# Minibinder variants against Comamonas polyhydroxyalkanoic acid synthase

The binder covers a surface of Comamonas polyhydroxyalkanoic acid synthase formed by helices and adjoining loops, with both nonpolar and charged side chains. It is a helical minibinder of 83 residues. Every structure and binding outcome described here is computed rather than measured.

Target sequence: MLRPVSQILIERSHTLGLEAARQHARHWAAQATAKFGVQCRYEAGSTQDVLHFDGSGMQGQLQVSAEQLRLEAELGFLAAMFQEKIEAKLHAQFDAMLAS

Starting binder: DDELIEEFRREVERALRNNPNPLQLVSEVQRILERFVARIFREVRRGGGSRRALRRAARLFARLKDIANGAFDYIDRLQDRQN

Predicted starting complex, target first:
């Protein structure tokens, strides 16, 4: 009975390399914390970083590597009611991030 | 049914009128929604989770979702105008 009501999985390939992707992900984390009240914890690694986020009816992580961004999120009931809108915003945010 | 939905609508509209800050508005609408969803779940539990109660709850959730989506769209437009 501890299952999430809904899940989001978003994967994006990129050619930025780890350092540039890391900087974009840290910026995204700061904006998410400021705008939505989620708590973020950034865990840097040698070949992959993991950004953990929790709050506002969702929890999950963003995996950051030299060639991929992978978002996994679990939504509680309230957030799941708006999943299509949340997914659309996340896709737009990642598209904008990778276009810069 | 209609009375609960109109109460929710009035609370959301009051929040939108009284707070110009889009970031605070998102949180406030979410808190209002949480309270009304909890009320609906309590009614389902008091009714023993019957099929009729669950169908009524689903219709109410859909109406709450529609109103909340309108509010979130308005808040998005406020954020766009500030950028």
């Amino acid at each position: 009975m501890l299952r999430p009501v809904s899940q989001i999985l978003i994967e994006r390939s990129h050619t930025l390399g780890l350092e540039a992707a890391r900087q974009h992900a840290r910026h995204w984390a700061a904006q998410a914390t400021a705008k939505f009240g989620v708590q973020c914890r950034y865990e840097a690694g040698s070949t992959q970083d993991v950004l953990h986020f929790d709050g506002s009816g969702m929890q999950g992580q963003l995996q950051v590597s030299a060639e991929q961004l992978r978002l996994e999120a679990e939504l509680g009931f309230l957030a799941a009611m708006f999943q299509e809108k949340i997914e659309a915003k996340l896709h737009a945010q990642f598209d904008a991030m990778l276009a810069s | 049914d209609d009375e609960l939905i109109e109460e929710f609508r009035r609370e959301v509209e009051r929040a939108l009128r009284n707070n110009p800050n889009p970031l605070q508005l998102v949180s406030e609408v979410q808190r209002i929604l949480e309270r009304f969803v909890a009320r609906i779940f309590r009614e389902v539990r008091r009714g023993g989770g019957s099929r009729r109660a669950l169908r009524r709850a689903a219709r109410l959730f859909a109406r709450l979702k529609d109103i909340a989506n309108g509010a979130f769209d308005y808040i998005d437009r406020l954020q766009d105008r500030q950028n």

Each candidate is made from the best design so far, called the parent, and compared with it. Target residues are labelled as such, and all others belong to the binder.

## 1. E34S

E34, on helix 2, rests against target L78. Taken on its own, E34S appears binding-neutral in the prediction, and the parent stays. Serine only grazes that leucine, which suggests that the longer side chain's contact contributes little.

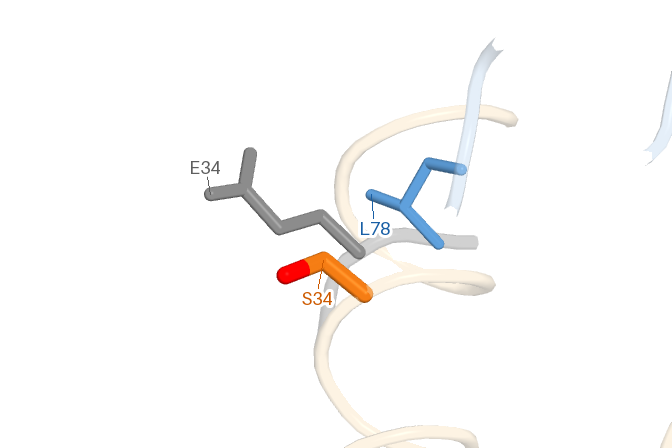
E34S beside target L78, with the old side chain gray, the new one orange and the target blue. Dashes in these pictures mark polar contacts in a single prediction; the text follows the consensus of the predictions, so the two can differ.

## 2. N69V/D76S

On helix 3, N69 lies against target F82 and D76 forms a salt bridge with target K89. With N69V/D76S, the binder is predicted to grip the target far worse. No reliable binding position emerges. Serine cannot preserve the charge pair, and branched valine may fit the helix poorly, but their effects cannot be separated.

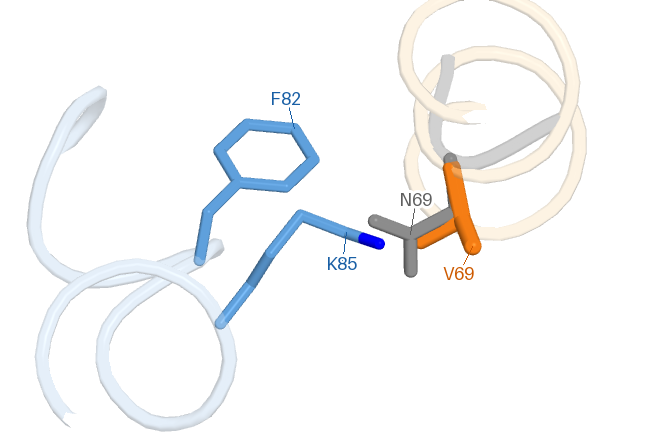
N69V overlaid on the parent's pose, near target F82 and K85.

## 3. F72W/D76G

F72 contacts target F82, while D76 pairs with target K89. The binder is modified through F72W/D76G, and its predicted affinity falls. Its placement on the target becomes uncertain. Tryptophan may crowd the aromatic contact, while glycine removes a charge and tends to loosen helices. Either could be responsible.

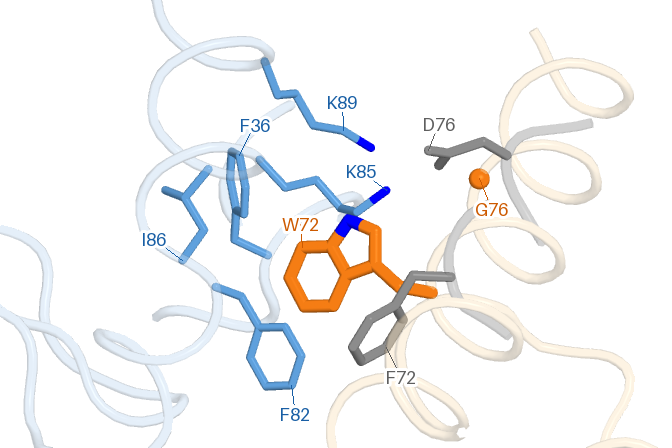
F72W/D76G with target F36, F82, K85, I86 and K89.

## 4. K65L

K65, on helix 3, lies along target M81 and F82 and hydrogen-bonds to the methionine's backbone. When K65L is introduced into the parent, predicted binding declines sharply. The complex has no dependable arrangement. Leucine offers nonpolar surface but no side-chain donor, so the lysine's hydrogen bond probably matters.

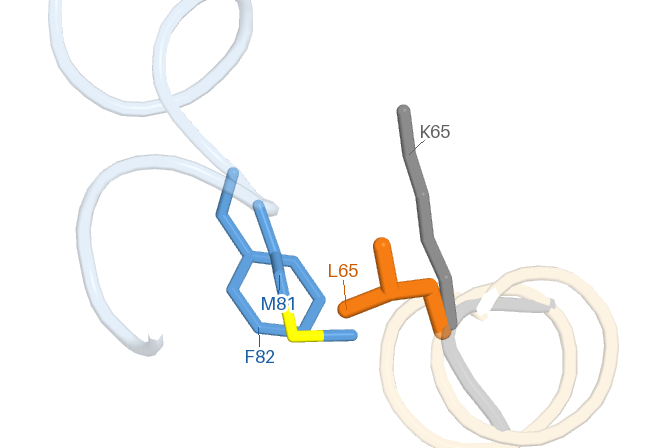
K65L overlaid on the parent's pose, beside target M81 and F82.

## 5. L23W/V37A/N83Q

On helix 2, L23 touches target K35, and V37 meets target F77 and L78. The terminal N83 has no lasting contact. In models of the complex, the L23W/V37A/N83Q variant binds far more favorably than the parent and replaces it.

W23 rests on target A34, A37 retains target L78, and Q83 brushes target Q31 and K35. Elsewhere, V26 gains contact with target A34 and F36, and Q30 hydrogen-bonds to the backbone of target F36. The smaller alanine may let helix 2 settle better, though no single substitution can be credited.

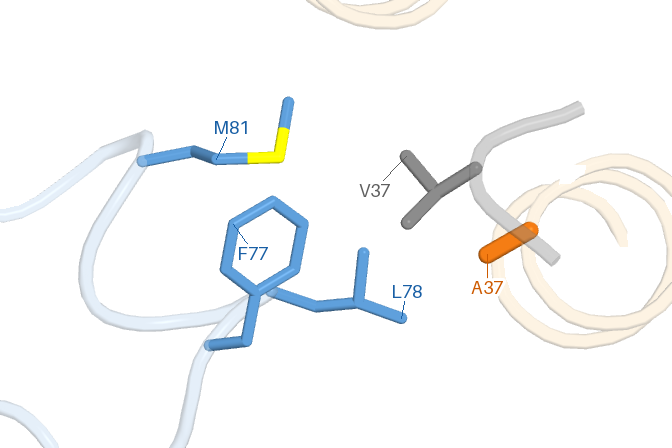
V37A with target F77, L78 and M81.

## 6. D80N/Q82L

Near the end of helix 3, D80 forms a salt bridge with target K35, while Q82 makes no consistent contact. Taken as a pair, D80N/Q82L appears to favor binding in the prediction, and both are carried forward.

N80 hydrogen-bonds to target K35, which now also forms a salt bridge with D76. L82 still has no regular partner. The rearrangement around the lysine may explain the gain, but an indirect effect of L82 remains possible.

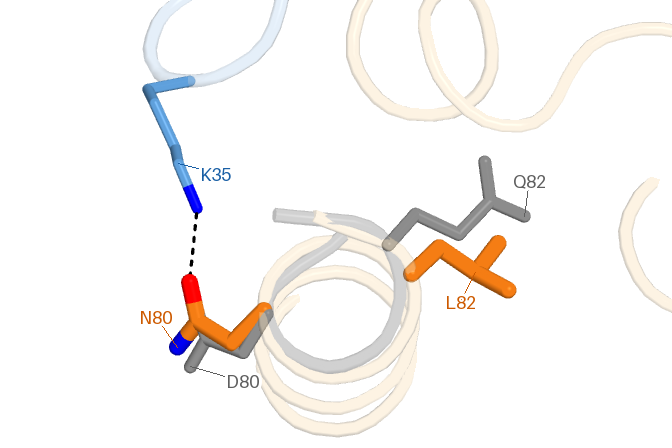
D80N/Q82L with target K35.

## 7. Q79R

Q79, on helix 3, touches target A34 and hydrogen-bonds to its backbone. With Q79R, the modelled binder grips the target far worse. Arginine puts a positive charge close to target K35, and N80 loses its hydrogen bond to that lysine. Repulsion and the loss of these polar contacts are the likely causes.

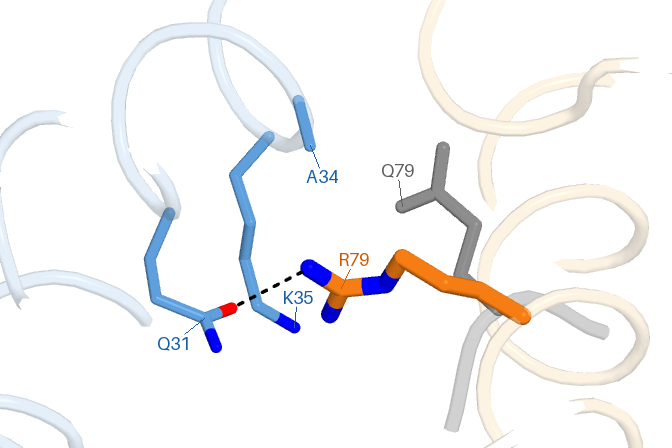
Q79R with target Q31, A34 and K35.

## 8. K65Y

K65 still contacts target M81 and F82 and donates its hydrogen bond to the target backbone. The substitution here is K65Y, and computed affinity falls steeply. Tyrosine touches both residues but lacks the backbone bond, while N69 trades packing against target K85 for a hydrogen bond to it. As with leucine, nonpolar contact seems unable to replace the lysine's amino group.

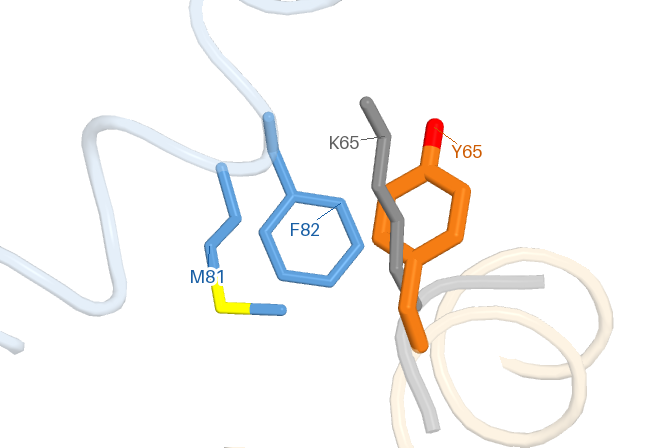
K65Y with target M81 and F82.

## 9. V26F/A37V/K65R

V26, on helix 2, sits against target A34, K35 and F36. A37 meets target L78, and K65 bonds to the backbone of target M81. When V26F/A37V/K65R enters the parent, predicted binding declines greatly.

F26 keeps only target F36, V37 regains target F77, and R65 preserves the packing without the hydrogen bond. Also lost are the links from Q30 to target F36, F61 to target M81 and D76 to target K35. Added bulk may displace the helices, but the blame cannot be assigned to one substitution.

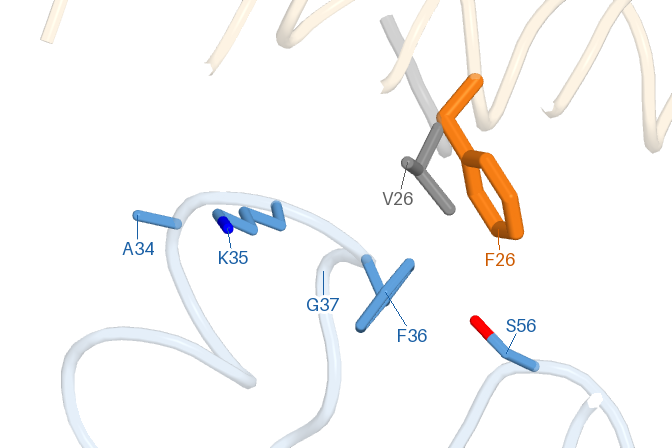
V26F with target A34, K35, F36, G37 and S56.

## 10. D73Y

D73, on helix 3, forms a salt bridge with target K85. Taken on its own, D73Y appears to strongly disfavor binding in the model. Tyrosine hardly reaches the lysine, and contacts disappear between Q30 and target S56, D76 and target K35, and Q79 and target A34. The charge pair probably helps to position the wider interface.

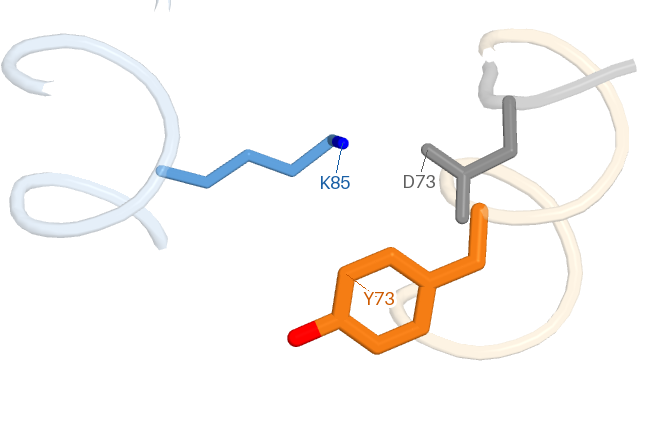
D73Y beside target K85.

## 11. K65L/N69I/D76Q

K65 bonds to the backbone of target M81, N69 touches target F82 and K85, and D76 bridges target K35 and K89. With K65L/N69I/D76Q, the binder is expected to grip the target far worse. It cannot be placed reliably. K65L was already very costly alone in an earlier parent, so this says little about the other two substitutions.

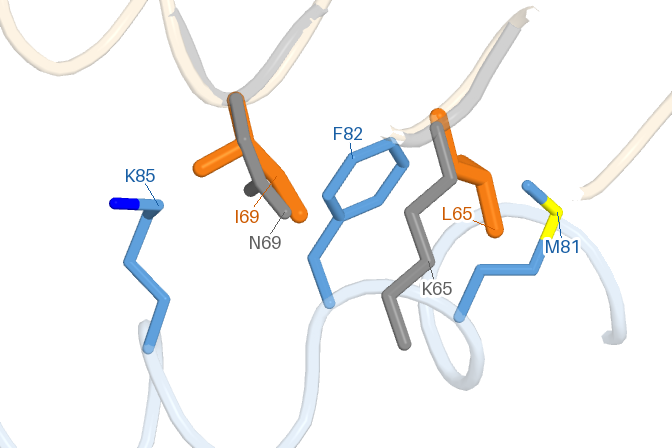
K65L/N69I overlaid on the parent's pose, with target M81, F82 and K85.

## 12. Q30H/A37L/D76Y

Q30, on helix 2, hydrogen-bonds to target S56 and the backbone of target F36. A37 contacts target L78, and D76 pairs with target K35 and K89. The binder is altered through Q30H/A37L/D76Y, and its predicted affinity drops sharply. The new contacts are uncertain. Crowding at position 37 and loss of the acid at 76 are plausible causes, and histidine may contribute too.

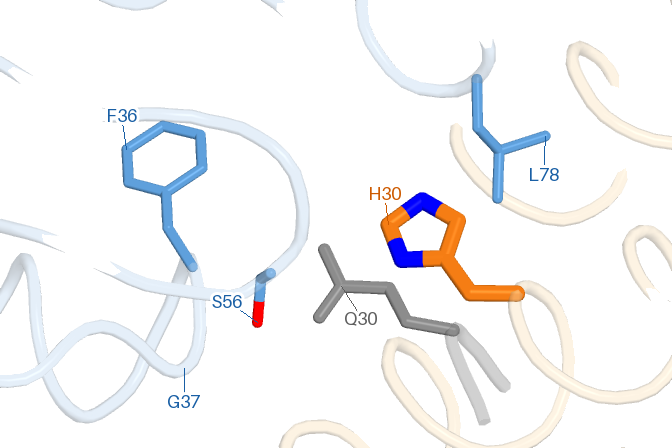
Q30H with target F36, G37, S56 and L78.

## 13. Q30Y

Besides making its two hydrogen bonds, Q30 leans on target S56. When Q30Y is introduced, predicted binding improves, and this candidate becomes the parent.

Tyrosine gives up those bonds and lies against target S56, L78, A79 and F82. V26 also reaches target G37, and D76 adds a backbone hydrogen bond with target K35. Covering this largely nonpolar patch with a ring seems worth more than the glutamine's polar contacts.

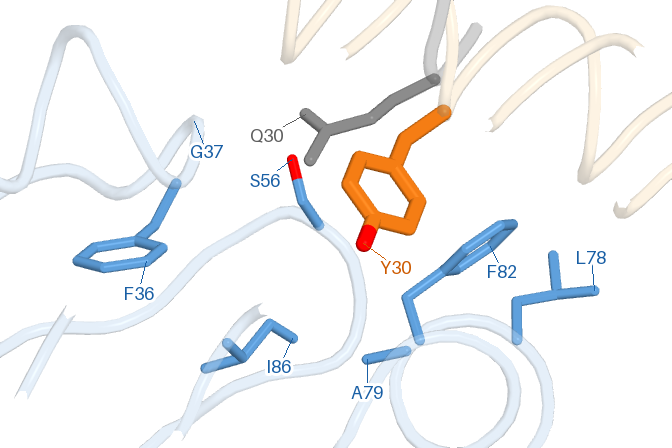
Q30Y with target residues including F36, S56, L78, A79 and F82.

## 14. K65T/D76N/Q79M

K65 and Q79 hydrogen-bond to the backbones of target M81 and A34 respectively, while D76 engages target K35 and K89. In the computed complex, the K65T/D76N/Q79M variant binds far less favorably than the parent. No convincing pose results. Threonine is short, asparagine uncharged and methionine without a side-chain donor, so several polar links probably fail together.

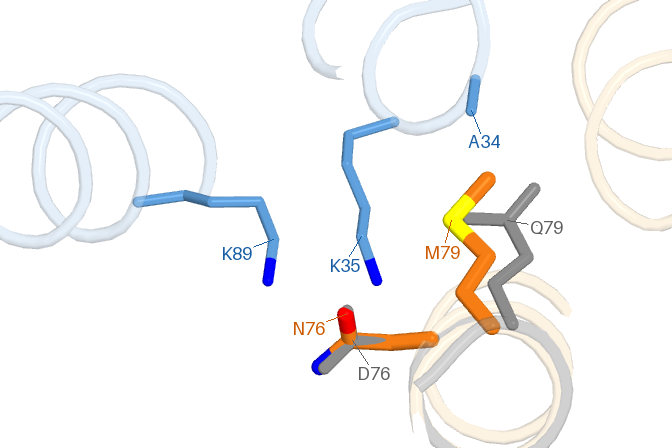
D76N/Q79M overlaid on the parent's pose, with target A34, K35 and K89.

## 15. Y30H/F61I/K65W

Y30 covers target S56, L78, A79 and F82. On helix 3, F61 meets target F77, and K65 engages target M81 and F82. Taken together, Y30H/F61I/K65W appears to weigh heavily against predicted binding. The binder's position is unresolved. The result fits the other losses of K65, although shrinking two aromatic side chains could also hurt.

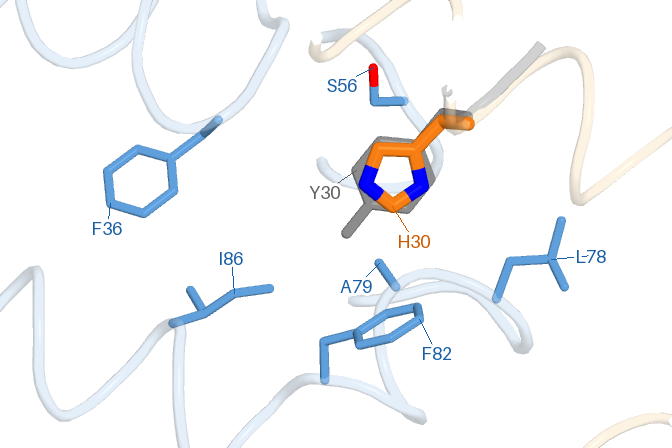
Y30H overlaid on the parent's pose, with target residues including S56, L78, A79 and F82.

## 16. V26I/L33R

On helix 2, V26 touches target K35, F36 and G37, and L33 rests on target F82. With V26I/L33R, the binder's predicted grip is far weaker. There is no trustworthy pose to inspect. Arginine would bring a charge into a nonpolar contact, a likely penalty, but isoleucine's extra bulk cannot be excluded.

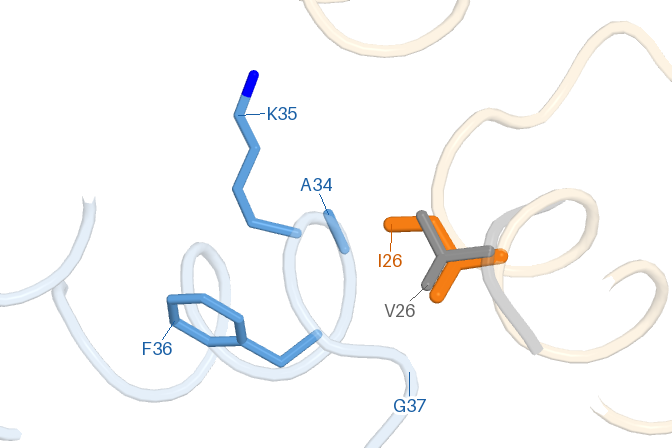
V26I overlaid on the parent's pose, with target A34, K35, F36 and G37.

## 17. Y30L/Q79D

Y30 spans target S56, L78, A79 and F82, and Q79 bonds to the backbone of target A34. The change is Y30L/Q79D, and modelled affinity falls a long way.

L30 makes no sustained contact. D79 forms a salt bridge with target K35, but D76 loses both its links to that lysine. V26 leaves target G37, while W23 gains target K35 and L33 gains target L78. The new bridge seems merely to replace an existing one, leaving the lost ring contacts and backbone bond uncompensated.

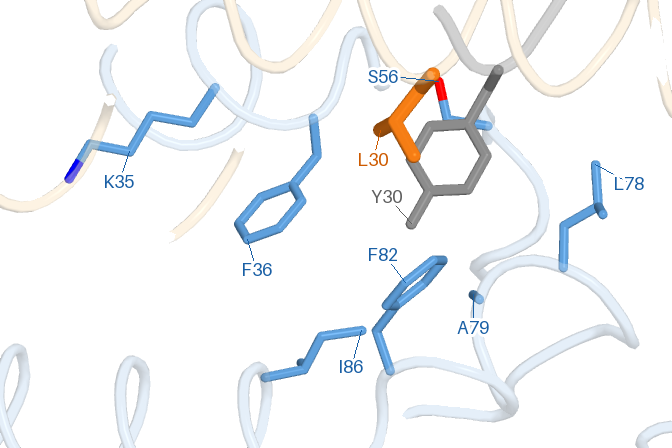
Y30L with target residues including K35, S56, L78, A79 and F82.

## 18. F72L

F72, on helix 3, sits against target F82. When F72L is introduced into the parent, computed binding declines. Leucine touches target F82 and K85, and L33 gains target L78. Y30, however, loses target A79 and F82 and picks up target G57. Phenylalanine's shape may support the surrounding packing better, which would also fit the earlier candidate containing F72W.

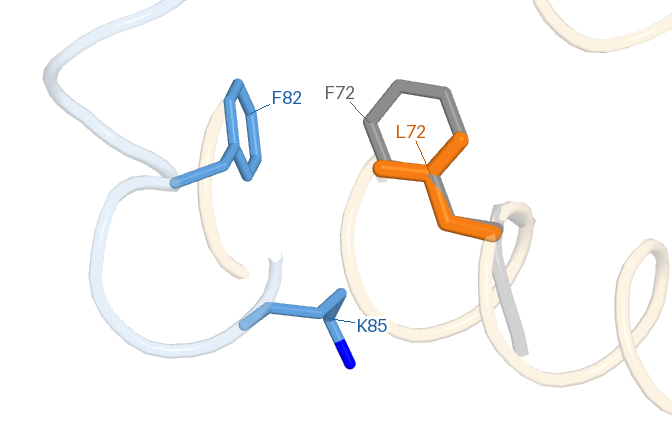
F72L with target F82 and K85.

## 19. Y30F

Y30 contacts target S56, L78, A79 and F82. In models of the complex, the Y30F variant binds about as favorably as the parent, which is retained. Phenylalanine touches target S56, G57, L78 and A79. L33 gains target L78 and M81, and F61 gains target L78. The hydroxyl appears dispensable, pointing to the ring as the useful feature.

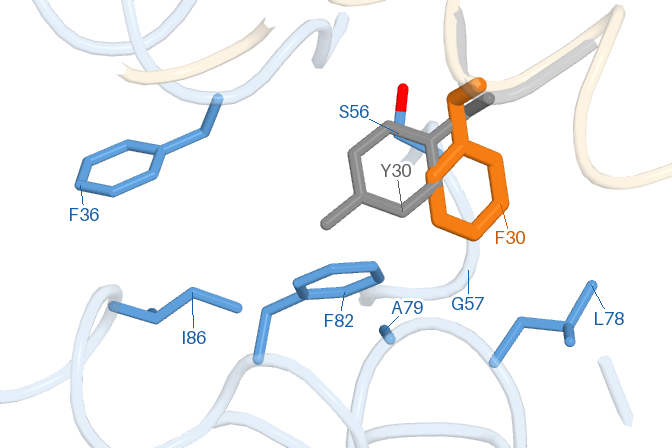
Y30F with target residues including S56, G57, L78, A79 and F82.

## The resulting design and the target's preferences

The best design overall is candidate 13, which carries L23W/Q30Y/V37A/D80N/Q82L/N83Q. It is predicted to bind far better than the start, and its interface is modelled with confidence.

Final binder: DDELIEEFRREVERALRNNPNPWQLVSEVYRILERFAARIFREVRRGGGSRRALRRAARLFARLKDIANGAFDYIDRLQNRLQ

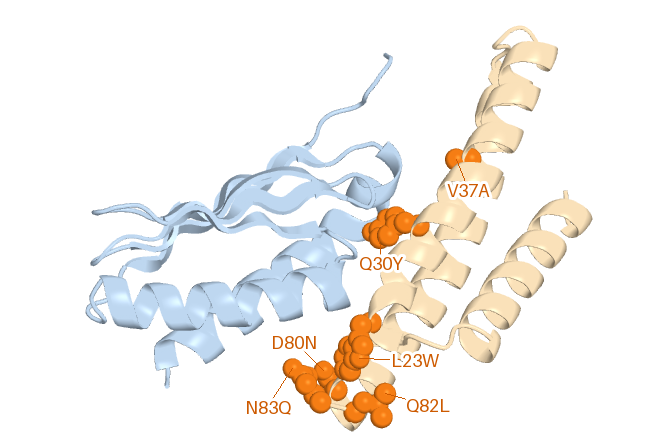
The final complex, with the target pale blue, the binder pale orange and side chains that differ from the start as orange spheres.

The predictions favor nonpolar cover over target F77, L78 and F82. Tyrosine or phenylalanine suits position 30, and phenylalanine suits 72. L33, A68 and N69 complete the surroundings of target F82, while F41 and F61 cover target F77. Compact V26 and A37 belong to the favored arrangement, although the evidence for them comes only from combined substitutions. Position 34 tolerates serine in the starting design.

Around that patch, the predictions favor specific polar partners: lysine at 65 for the backbone of target M81, aspartate at 73 for target K85, and glutamine at 79 for the backbone of target A34. D76 pairs with target K35 and K89, N80 bonds to target K35, and S27 bonds to the backbone of target G37, though none of these three is varied alone.

The predictions argue against replacing K65, removing the acids at 73 and 76, or placing a positive charge beside target K35. With less certainty, they also discourage a charge at 33 and extra bulk at 26 or 37.